The target is the copper chaperone PCu(A)C from Betaproteobacteria.

Target sequence: MKNQNMGRRQALQIGLGLGAALVMPSARACEFFTPTLRVTHPWTRVSVKDATTAIVCMKIDQVSKLDRLIGVETPVAEGAEIIGIEGRSGVNLLIFPGQELVLGESGVQLRLVKLTQPLLMARTYAMRLYFEKGGVMDTELNVDYMPA

Starting minibinder sequence: SELEEKLDELQEIVEQSQSLAKYASKEQRALMFKTAEEVADEIEDNKDLPEYMKDAVKRLRKKNNKMVKEDEANQ

Computed backbone of the complex, before any changes:
Amino acid sequence: MKNQNMGRRQALQIGLGLGAALVMPSARACEFFTPTLRVTHPWTRVSVKDATTAIVCMKIDQVSKLDRLIGVETPVAEGAEIIGIEGRSGVNLLIFPGQELVLGESGVQLRLVKLTQPLLMARTYAMRLYFEKGGVMDTELNVDYMPA
Amino acid sequence: SELEEKLDELQEIVEQSQSLAKYASKEQRALMFKTAEEVADEIEDNKDLPEYMKDAVKRLRKKNNKMVKEDEANQ
Repeated sequence: MKNQNMGRRQALQIGLGLGAALVMPSARACEFFTPTLRVTHPWTRVSVKDATTAIVCMKIDQVSKLDRLIGVETPVAEGAEIIGIEGRSGVNLLIFPGQELVLGESGVQLRLVKLTQPLLMARTYAMRLYFEKGGVMDTELNVDYMPA
Repeated sequence: SELEEKLDELQEIVEQSQSLAKYASKEQRALMFKTAEEVADEIEDNKDLPEYMKDAVKRLRKKNNKMVKEDEANQ
């Protein structure tokens, strides 16, 4: 009797201890690092019918020195581009020391183009980011269940 | 050259700052403006700096300072 009560309390305490470590999706691969910066929570919406593009959202912070996103590769798209910087094409985005940069669905956007397949609900897709100073970052793109 | 690459970098910093200013917080804008100043200082620290590069840095510094003044006016 007492051991079962102690076991339930201990299991609850152990679960709460693990819960503290699991409060954020950090138990999943949702934070990614290079020597120069952190990328957090790359996500996109589920594809609408016949979608050929997808907007990729993420946060970039802990930027230790001026860096630049110079490339994006993923099996699910033939290319990528930065949208919202006048006169600039392709993937070329400066990232400033100390900056907290949120790439979202408004303003400056990261867009996958020529999708090779629809992006499906509750899936994750490999996505490699290339930083001029920090180098290669292998990330996971999470698909939000809400359509674009 | 390395110096020309730094000048290109300065130009890109200023251009991106102009594009992002309305979407960035005051603190984020200040970081961008500070970065431009630091790169400009690094370029101008070269005693062999060609005159056309001196002129380019001055122009880019003026653009950056204009954004700084606009932020000060907006409080």

All structures and effects on binding described here are computed, and none has been measured.

## Design 1: T35Y

The starting binder is the first reference. T35Y replaces its Thr35, on helix 2, which rests against the target's Phe96. The modelled interaction gets weaker, and the change is dropped. Tyr35 reaches the target's Leu66 and Pro97 as well as Phe96, so lost contact is not the explanation. The ring may be too bulky to sit comfortably here.

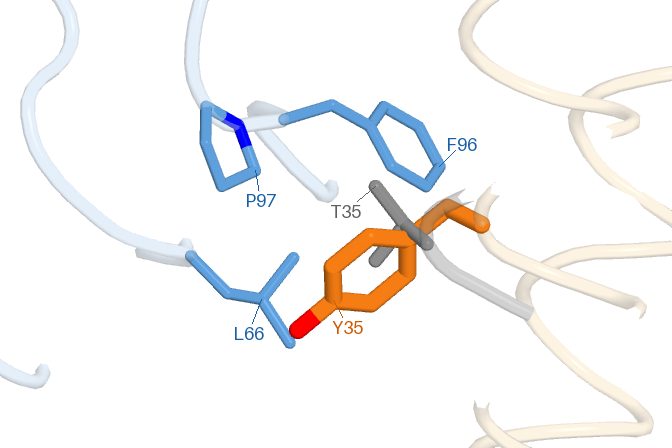
T35Y beside the target's Leu66, Phe96 and Pro97, with the old side chain gray, the new one orange and target residues blue. Each close-up shows one of several predicted models, with close polar atoms joined by dashes; a bond that most other predictions lack is treated as absent in the text.

## Design 2: E12D

Binder Glu12, on helix 1, forms a salt bridge with the target's Arg68 and a backbone hydrogen bond with its Arg88. E12D strengthens the modelled interaction and becomes the reference. Asp12 pairs with both arginines. Binder Glu15 also gains a salt bridge to Arg88, while binder Gln16 trades its hydrogen bond to Arg88 for bonds to the target's Asn92. The shorter acid probably places its charge better between the arginines.

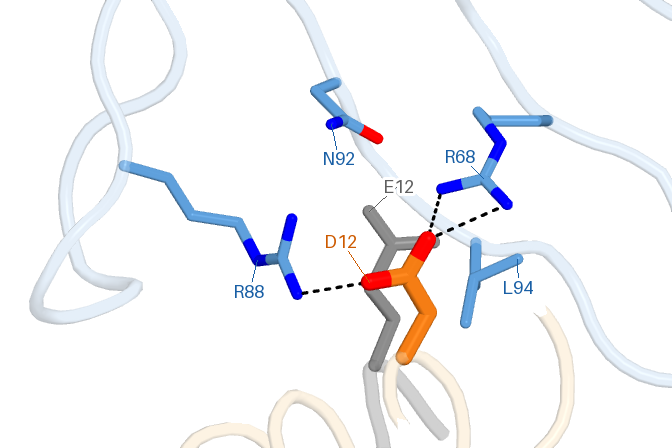
E12D with the target's Arg68, Arg88, Asn92 and Leu94.

## Design 3: Q28D

Q28D alters binder Gln28, on helix 2, which hydrogen bonds to the backbone of the target's Glu100. The modelled interaction is essentially unchanged, and the reference stays. Asp28 bonds to the target's Gln99 instead, apparently an even exchange. The salt bridges to the target's Arg88 also disappear, which suggests that they are not indispensable.

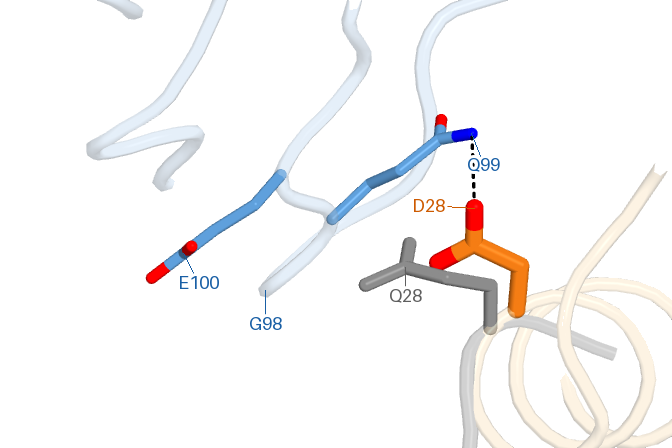
Q28D near the target's Gly98, Gln99 and Glu100.

## Design 4: K22H

Binder Lys22, on helix 1, has no lasting contact with the target. With K22H the modelled interaction weakens, so lysine is kept. His22 makes no lasting contact either, although binder Gln16 and Ser19 lose hydrogen bonds to the target's Asn92 and Glu86, respectively. The effect seems indirect, and the contacts do not clearly explain it.

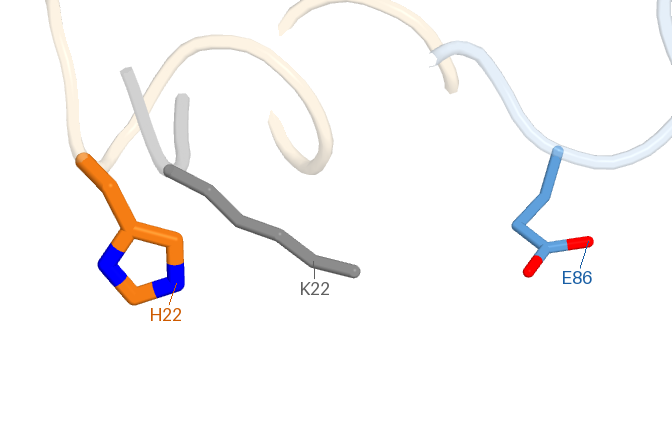
K22H and the target's Glu86.

## Design 5: E9K, K22L, M32Q

Binder Glu9, on helix 1, lies against the target's Leu66, Lys22 is free of the target, and Met32, on helix 2, touches the target's Phe96. Together, E9K, K22L and M32Q make the modelled interaction much weaker and are discarded. The new residues keep the same partners, but binder Ile13 loses the target's Leu66. Lys9 may be repelled by the target's arginines, and polar Gln32 may suit an aromatic ring less well than methionine does. Neither effect is isolated.

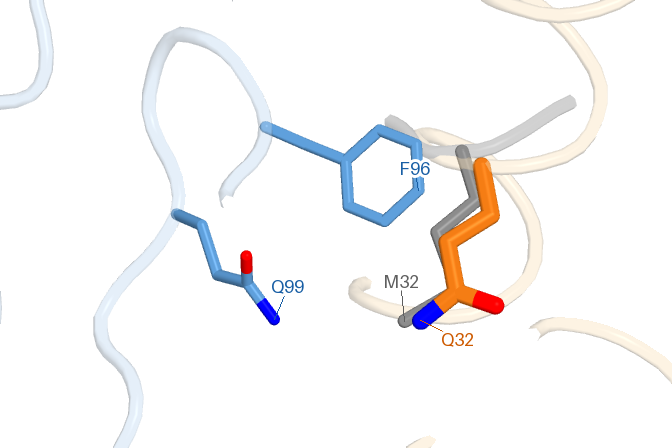
M32Q with the target's Phe96 and Gln99.

## Design 6: D12A, L31G

Binder Asp12 pairs with the target's Arg68 and Arg88, and Leu31, on helix 2, rests on the target's Gly98. D12A with L31G gives a weaker modelled interaction, and the reference stands. Ala12 touches the target's Leu94 and has a backbone hydrogen bond with Arg88, but cannot form salt bridges. Gly31 only grazes the target's Gln99. Lost charge pairing, lost packing and glycine's tendency to loosen helices could all contribute.

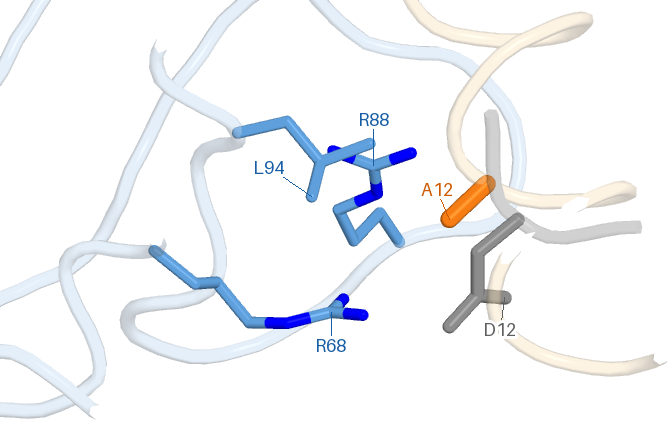
D12A with the target's Arg68, Arg88 and Leu94.

## Design 7: Q16V, T35R

Binder Gln16 lies against the target's Ile85, Arg88 and Leu94, and hydrogen bonds to Asn92 and the Leu94 backbone. Binder Thr35 touches the target's Leu66 and Phe96. After Q16V and T35R, the modelled interaction is far weaker, and neither is retained. The binder cannot be placed reliably, so its new contacts are unknown. Valine lacks glutamine's hydrogen-bonding amide, and arginine brings bulk and charge to a nonpolar patch; either could be responsible.

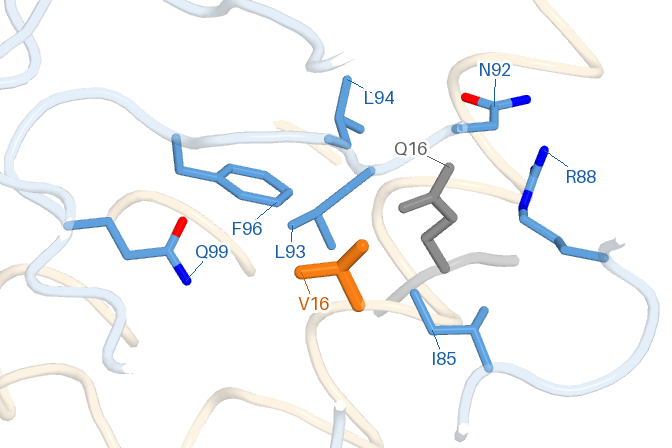
Q16V with target residues including Ile85, Arg88, Asn92 and Leu94.

## Design 8: L20A, K22Q, L31Y

Binder Leu20, on helix 1, sits against the target's Ile85, Leu93 and Val108. Binder Lys22 has no partner, and Leu31 meets the target's Gly98. The modelled interaction weakens with L20A, K22Q and L31Y, which are set aside. The binder shifts position, Ala20 and Tyr31 make no lasting contact, and Gln22 only skims the target. Emptying the hydrophobic site at position 20 is a plausible cause, though it is not tested alone.

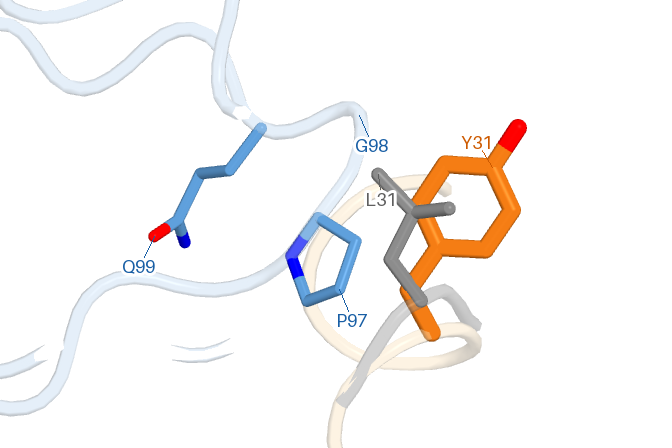
L31Y near the target's Pro97, Gly98 and Gln99.

## Design 9: Q16Y

Q16Y alone replaces binder Gln16, which hydrogen bonds to the target's Asn92 and Leu94 backbone. The modelled interaction becomes much weaker, and glutamine stays. Tyr16 touches the target's Ile85, Arg88, Leu93, Leu94 and Phe96 but makes none of those hydrogen bonds. Binder Ser19 and Leu20 also lose the target's Ile85 and Val108, respectively. The site appears to need an amide that can bond to exposed backbone, and broad nonpolar contact does not compensate.

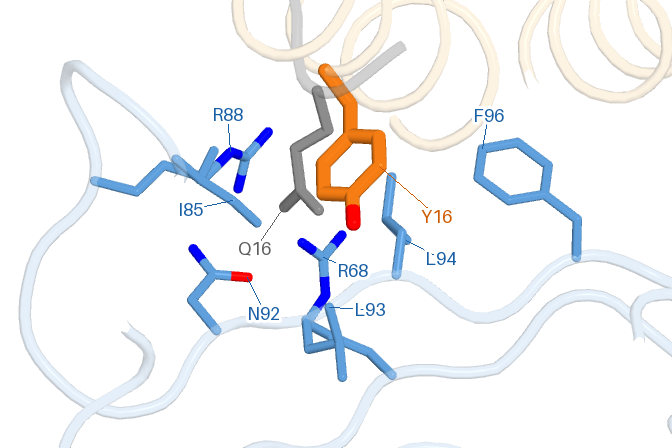
Q16Y among target residues including Ile85, Arg88, Asn92, Leu94 and Phe96.

## Design 10: E15Q, L20F, T35V

Binder Glu15, on helix 1, pairs with the target's Arg88. Binder Leu20 meets the target's Ile85, Leu93 and Val108, and Thr35 meets its Leu66 and Phe96. E15Q, L20F and T35V yield a stronger modelled interaction, and this design is the new reference.

Gln15 hydrogen bonds to the target's Arg88 and Glu86 backbone, and binder Gln16 switches from Asn92 back to Arg88. Phe20 gives up the target's Ile85 but reaches Leu101, while Val35 adds Pro97. Phenylalanine may fill its hydrophobic site better, and valine offers threonine's shape without a hydroxyl to bury. The credit cannot be divided among the changes.

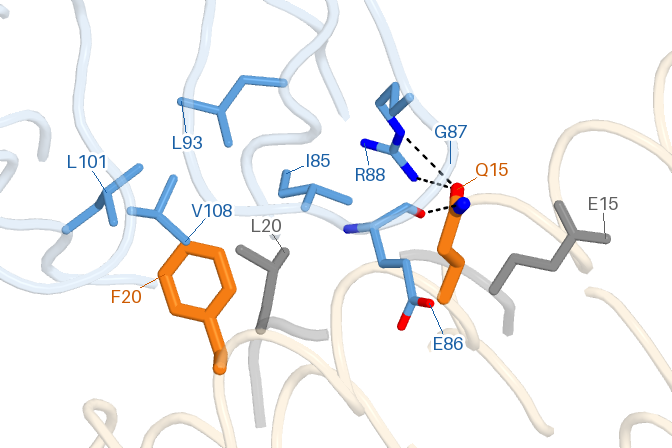
L20F and E15Q with target residues including Glu86, Arg88, Leu93, Leu101 and Val108.

## Design 11: L31I, Y52E

Binder Leu31 rests on the target's Gly98, whereas Tyr52, on helix 3, has no lasting target contact. L31I and Y52E leave the modelled interaction about level and are not adopted. Ile31 brushes the target loop from Phe96 to Gln99, and Glu52 has no partner. Light nonpolar contact seems sufficient at position 31.

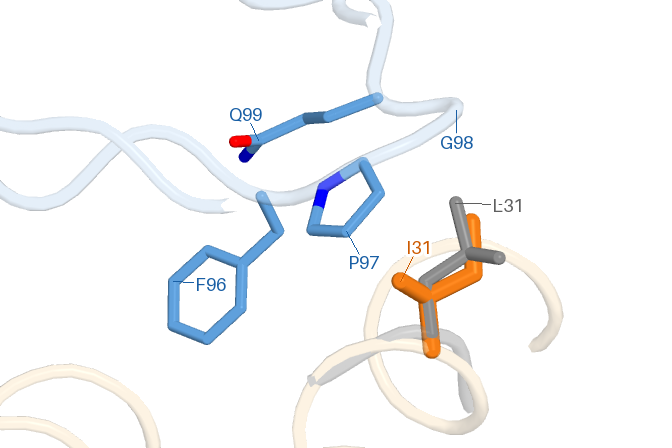
L31I along the target's Phe96, Pro97, Gly98 and Gln99.

## Design 12: Q16L, S19W, F20L

On helix 1, binder Gln16 bonds to the target's Arg88 and Leu94 backbone, Ser19 touches its Ile85, and Phe20 meets its Leu93, Leu101 and Val108. Q16L, S19W and F20L greatly weaken the modelled interaction and are rejected. No dependable binding arrangement emerges. Losing the amide at position 16 fits designs 7 and 9, but crowding by tryptophan or the smaller residue at position 20 may also matter.

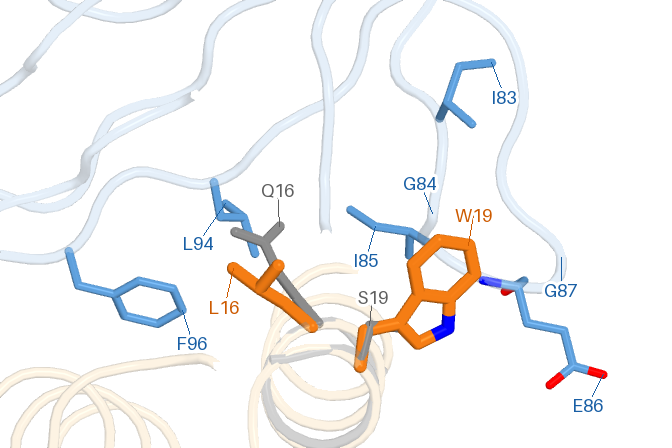
Q16L and S19W laid onto the earlier design's pose, near target residues including Ile85, Glu86, Leu94 and Phe96.

## Design 13: Y23N, L31E

Binder Tyr23, on helix 1, lies on the target's Gly107, and Leu31 on its Gly98. With Y23N and L31E the modelled interaction gets weaker, so the reference holds. Asn23 and Glu31 make only glancing contact with the target's Gly107 and Gln99, respectively, and binder Val35 loses the target's Leu66. Reduced packing at the interface edges may be the cause, but the changes are not separated.

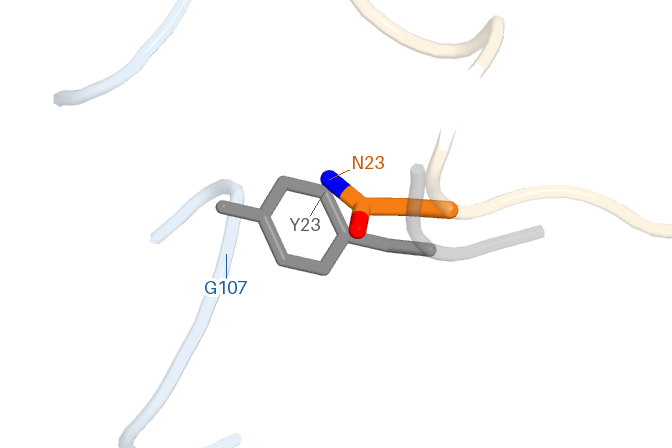
Y23N beside the target's Gly107.

## Design 14: A21M, A24S, Q28D

Binder Ala21, on helix 1, and Ala24, in the following loop, have no lasting target contact, while Gln28 bonds to the target's Glu100 backbone. A21M, A24S and Q28D make little difference to the modelled interaction and are not carried forward. Met21 and Ser24 find no partner, and Asp28 leans on the target's Gln99. As in design 3, the bond to Glu100 appears dispensable.

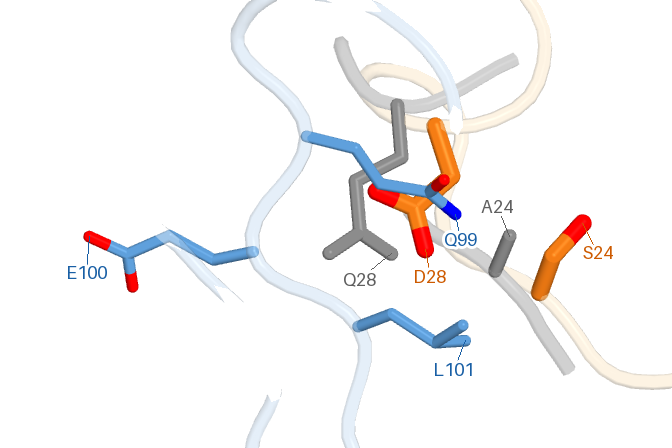
Q28D and A24S near the target's Gln99, Glu100 and Leu101.

## Design 15: D12W, Q16Y, Y23H

Binder Asp12 pairs with the target's Arg68, Gln16 bonds to its Arg88 and Leu94 backbone, and Tyr23 covers its Gly107. Combining D12W, Q16Y and Y23H makes the modelled interaction far weaker, and the reference is unchanged. The binder's placement is too uncertain to assign contacts. Q16Y alone was very costly in design 9 and may suffice here, although tryptophan also removes the acid facing Arg68.

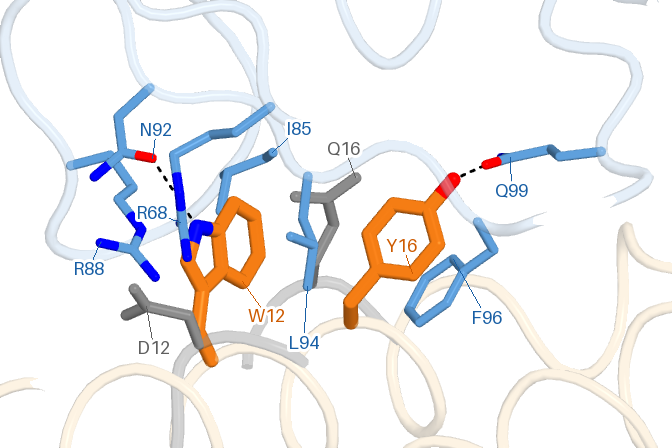
D12W and Q16Y with target residues including Arg68, Ile85, Arg88 and Leu94.

## Design 16: Y23E

Y23E replaces the binder's Tyr23, whose partner is the target's Gly107. The modelled interaction holds steady, and tyrosine is retained. Glu23 still lies against Gly107 and adds a hydrogen bond to the target's Val108 backbone. An aromatic ring therefore seems optional here.

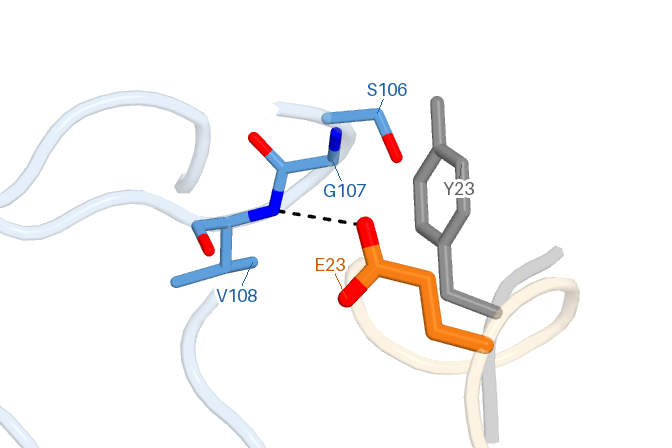
Y23E with the target's Ser106, Gly107 and Val108.

## Design 17: E9L, Q28E

Binder Glu9 touches the target's Leu66, and Gln28 bonds to its Glu100 backbone. The modelled interaction gets stronger with E9L and Q28E, and both pass into the reference. Leu9 contacts the target's Leu66 and Leu94, while Glu28 rests against and bonds to its Gln99. Leucine plausibly suits this hydrophobic surface better than an acid does. A similar switch to Gln99 was neutral in design 3, which hints that Leu9 matters more, but neither change is tested alone.

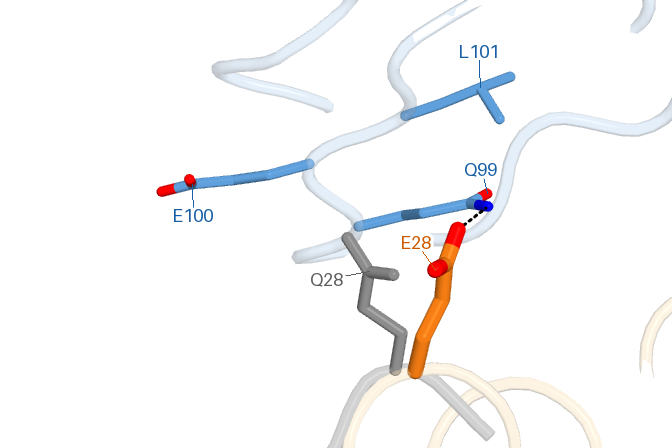
Q28E with the target's Gln99, Glu100 and Leu101.

## Design 18: Y23T, K62A, K69A

Binder Tyr23 lies on the target's Gly107, while Lys62 and Lys69, on helix 3, have no lasting target contact. Y23T, K62A and K69A produce no clear change in the modelled interaction, and the reference stays. Thr23 only brushes Gly107, and neither alanine engages the target. Close packing at position 23 appears unnecessary, which points tentatively to L31E as the larger problem in design 13.

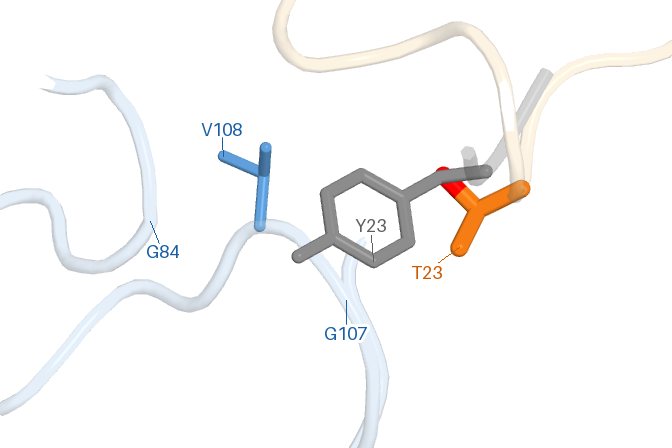
Y23T near the target's Gly84, Gly107 and Val108.

## Design 19: D8S

Binder Asp8, on helix 1, makes no lasting contact with the target. After D8S the modelled interaction is about the same, and the change is not kept. Ser8 also stays clear of the target, which probably explains the indifference.

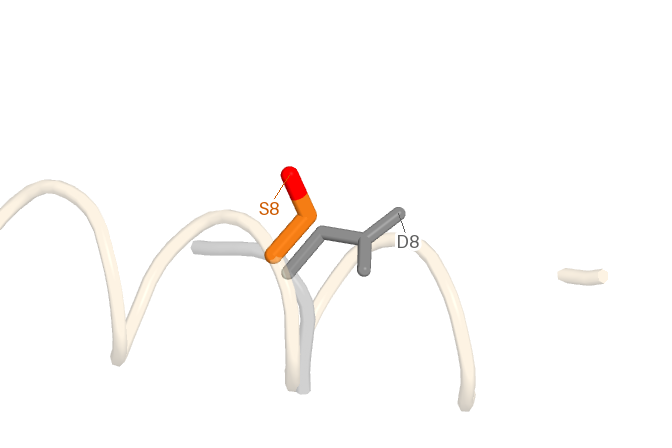
D8S, with no target residue close enough to be drawn.

## What the predictions favor

Design 17 is the best overall, carrying E9L, E12D, E15Q, L20F, Q28E and T35V. Its modelled interaction is far stronger than the starting binder's, and its interface is predicted with confidence.

Final sequence: SELEEKLDLLQDIVQQSQSFAKYASKEERALMFKVAEEVADEIEDNKDLPEYMKDAVKRLRKKNNKMVKEDEANQ

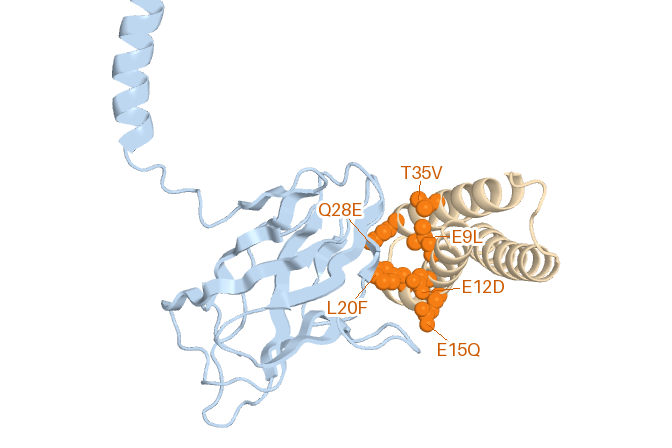
The final complex, with the target pale blue, the binder pale orange and side chains that differ from the start as orange spheres.

The predictions favor a polar core on helix 1. Binder position 12 prefers a short acid facing the target's Arg68. Position 16 favors glutamine, bonded to the target's Arg88 and Leu94 backbone, and every design that replaces it has a much weaker modelled interaction. Binder Gln15 adds bonds to the target's Arg88 and Glu86 backbone.

Around this core, the predictions favor fitted nonpolar side chains, though the evidence comes mostly from combined changes. Binder Leu9 and Ile13 cover the target's Leu66, Leu94 and Phe96, and Phe20 meets its Leu93, Leu101 and Val108. On helix 2, binder Met32 and compact Val35 flank the target's Phe96, with Leu31 against Gly98. Binder positions 23 and 28 accept several polar residues.

The clearest changes to avoid are replacing Gln16, putting tyrosine at position 35 and, for unclear reasons, putting histidine at position 22. Less certainly, the predictions disfavor removing the acid at 12, shrinking the side chain at 20, and introducing positive charge at 9 or 35, or glycine, tyrosine or glutamate at 31.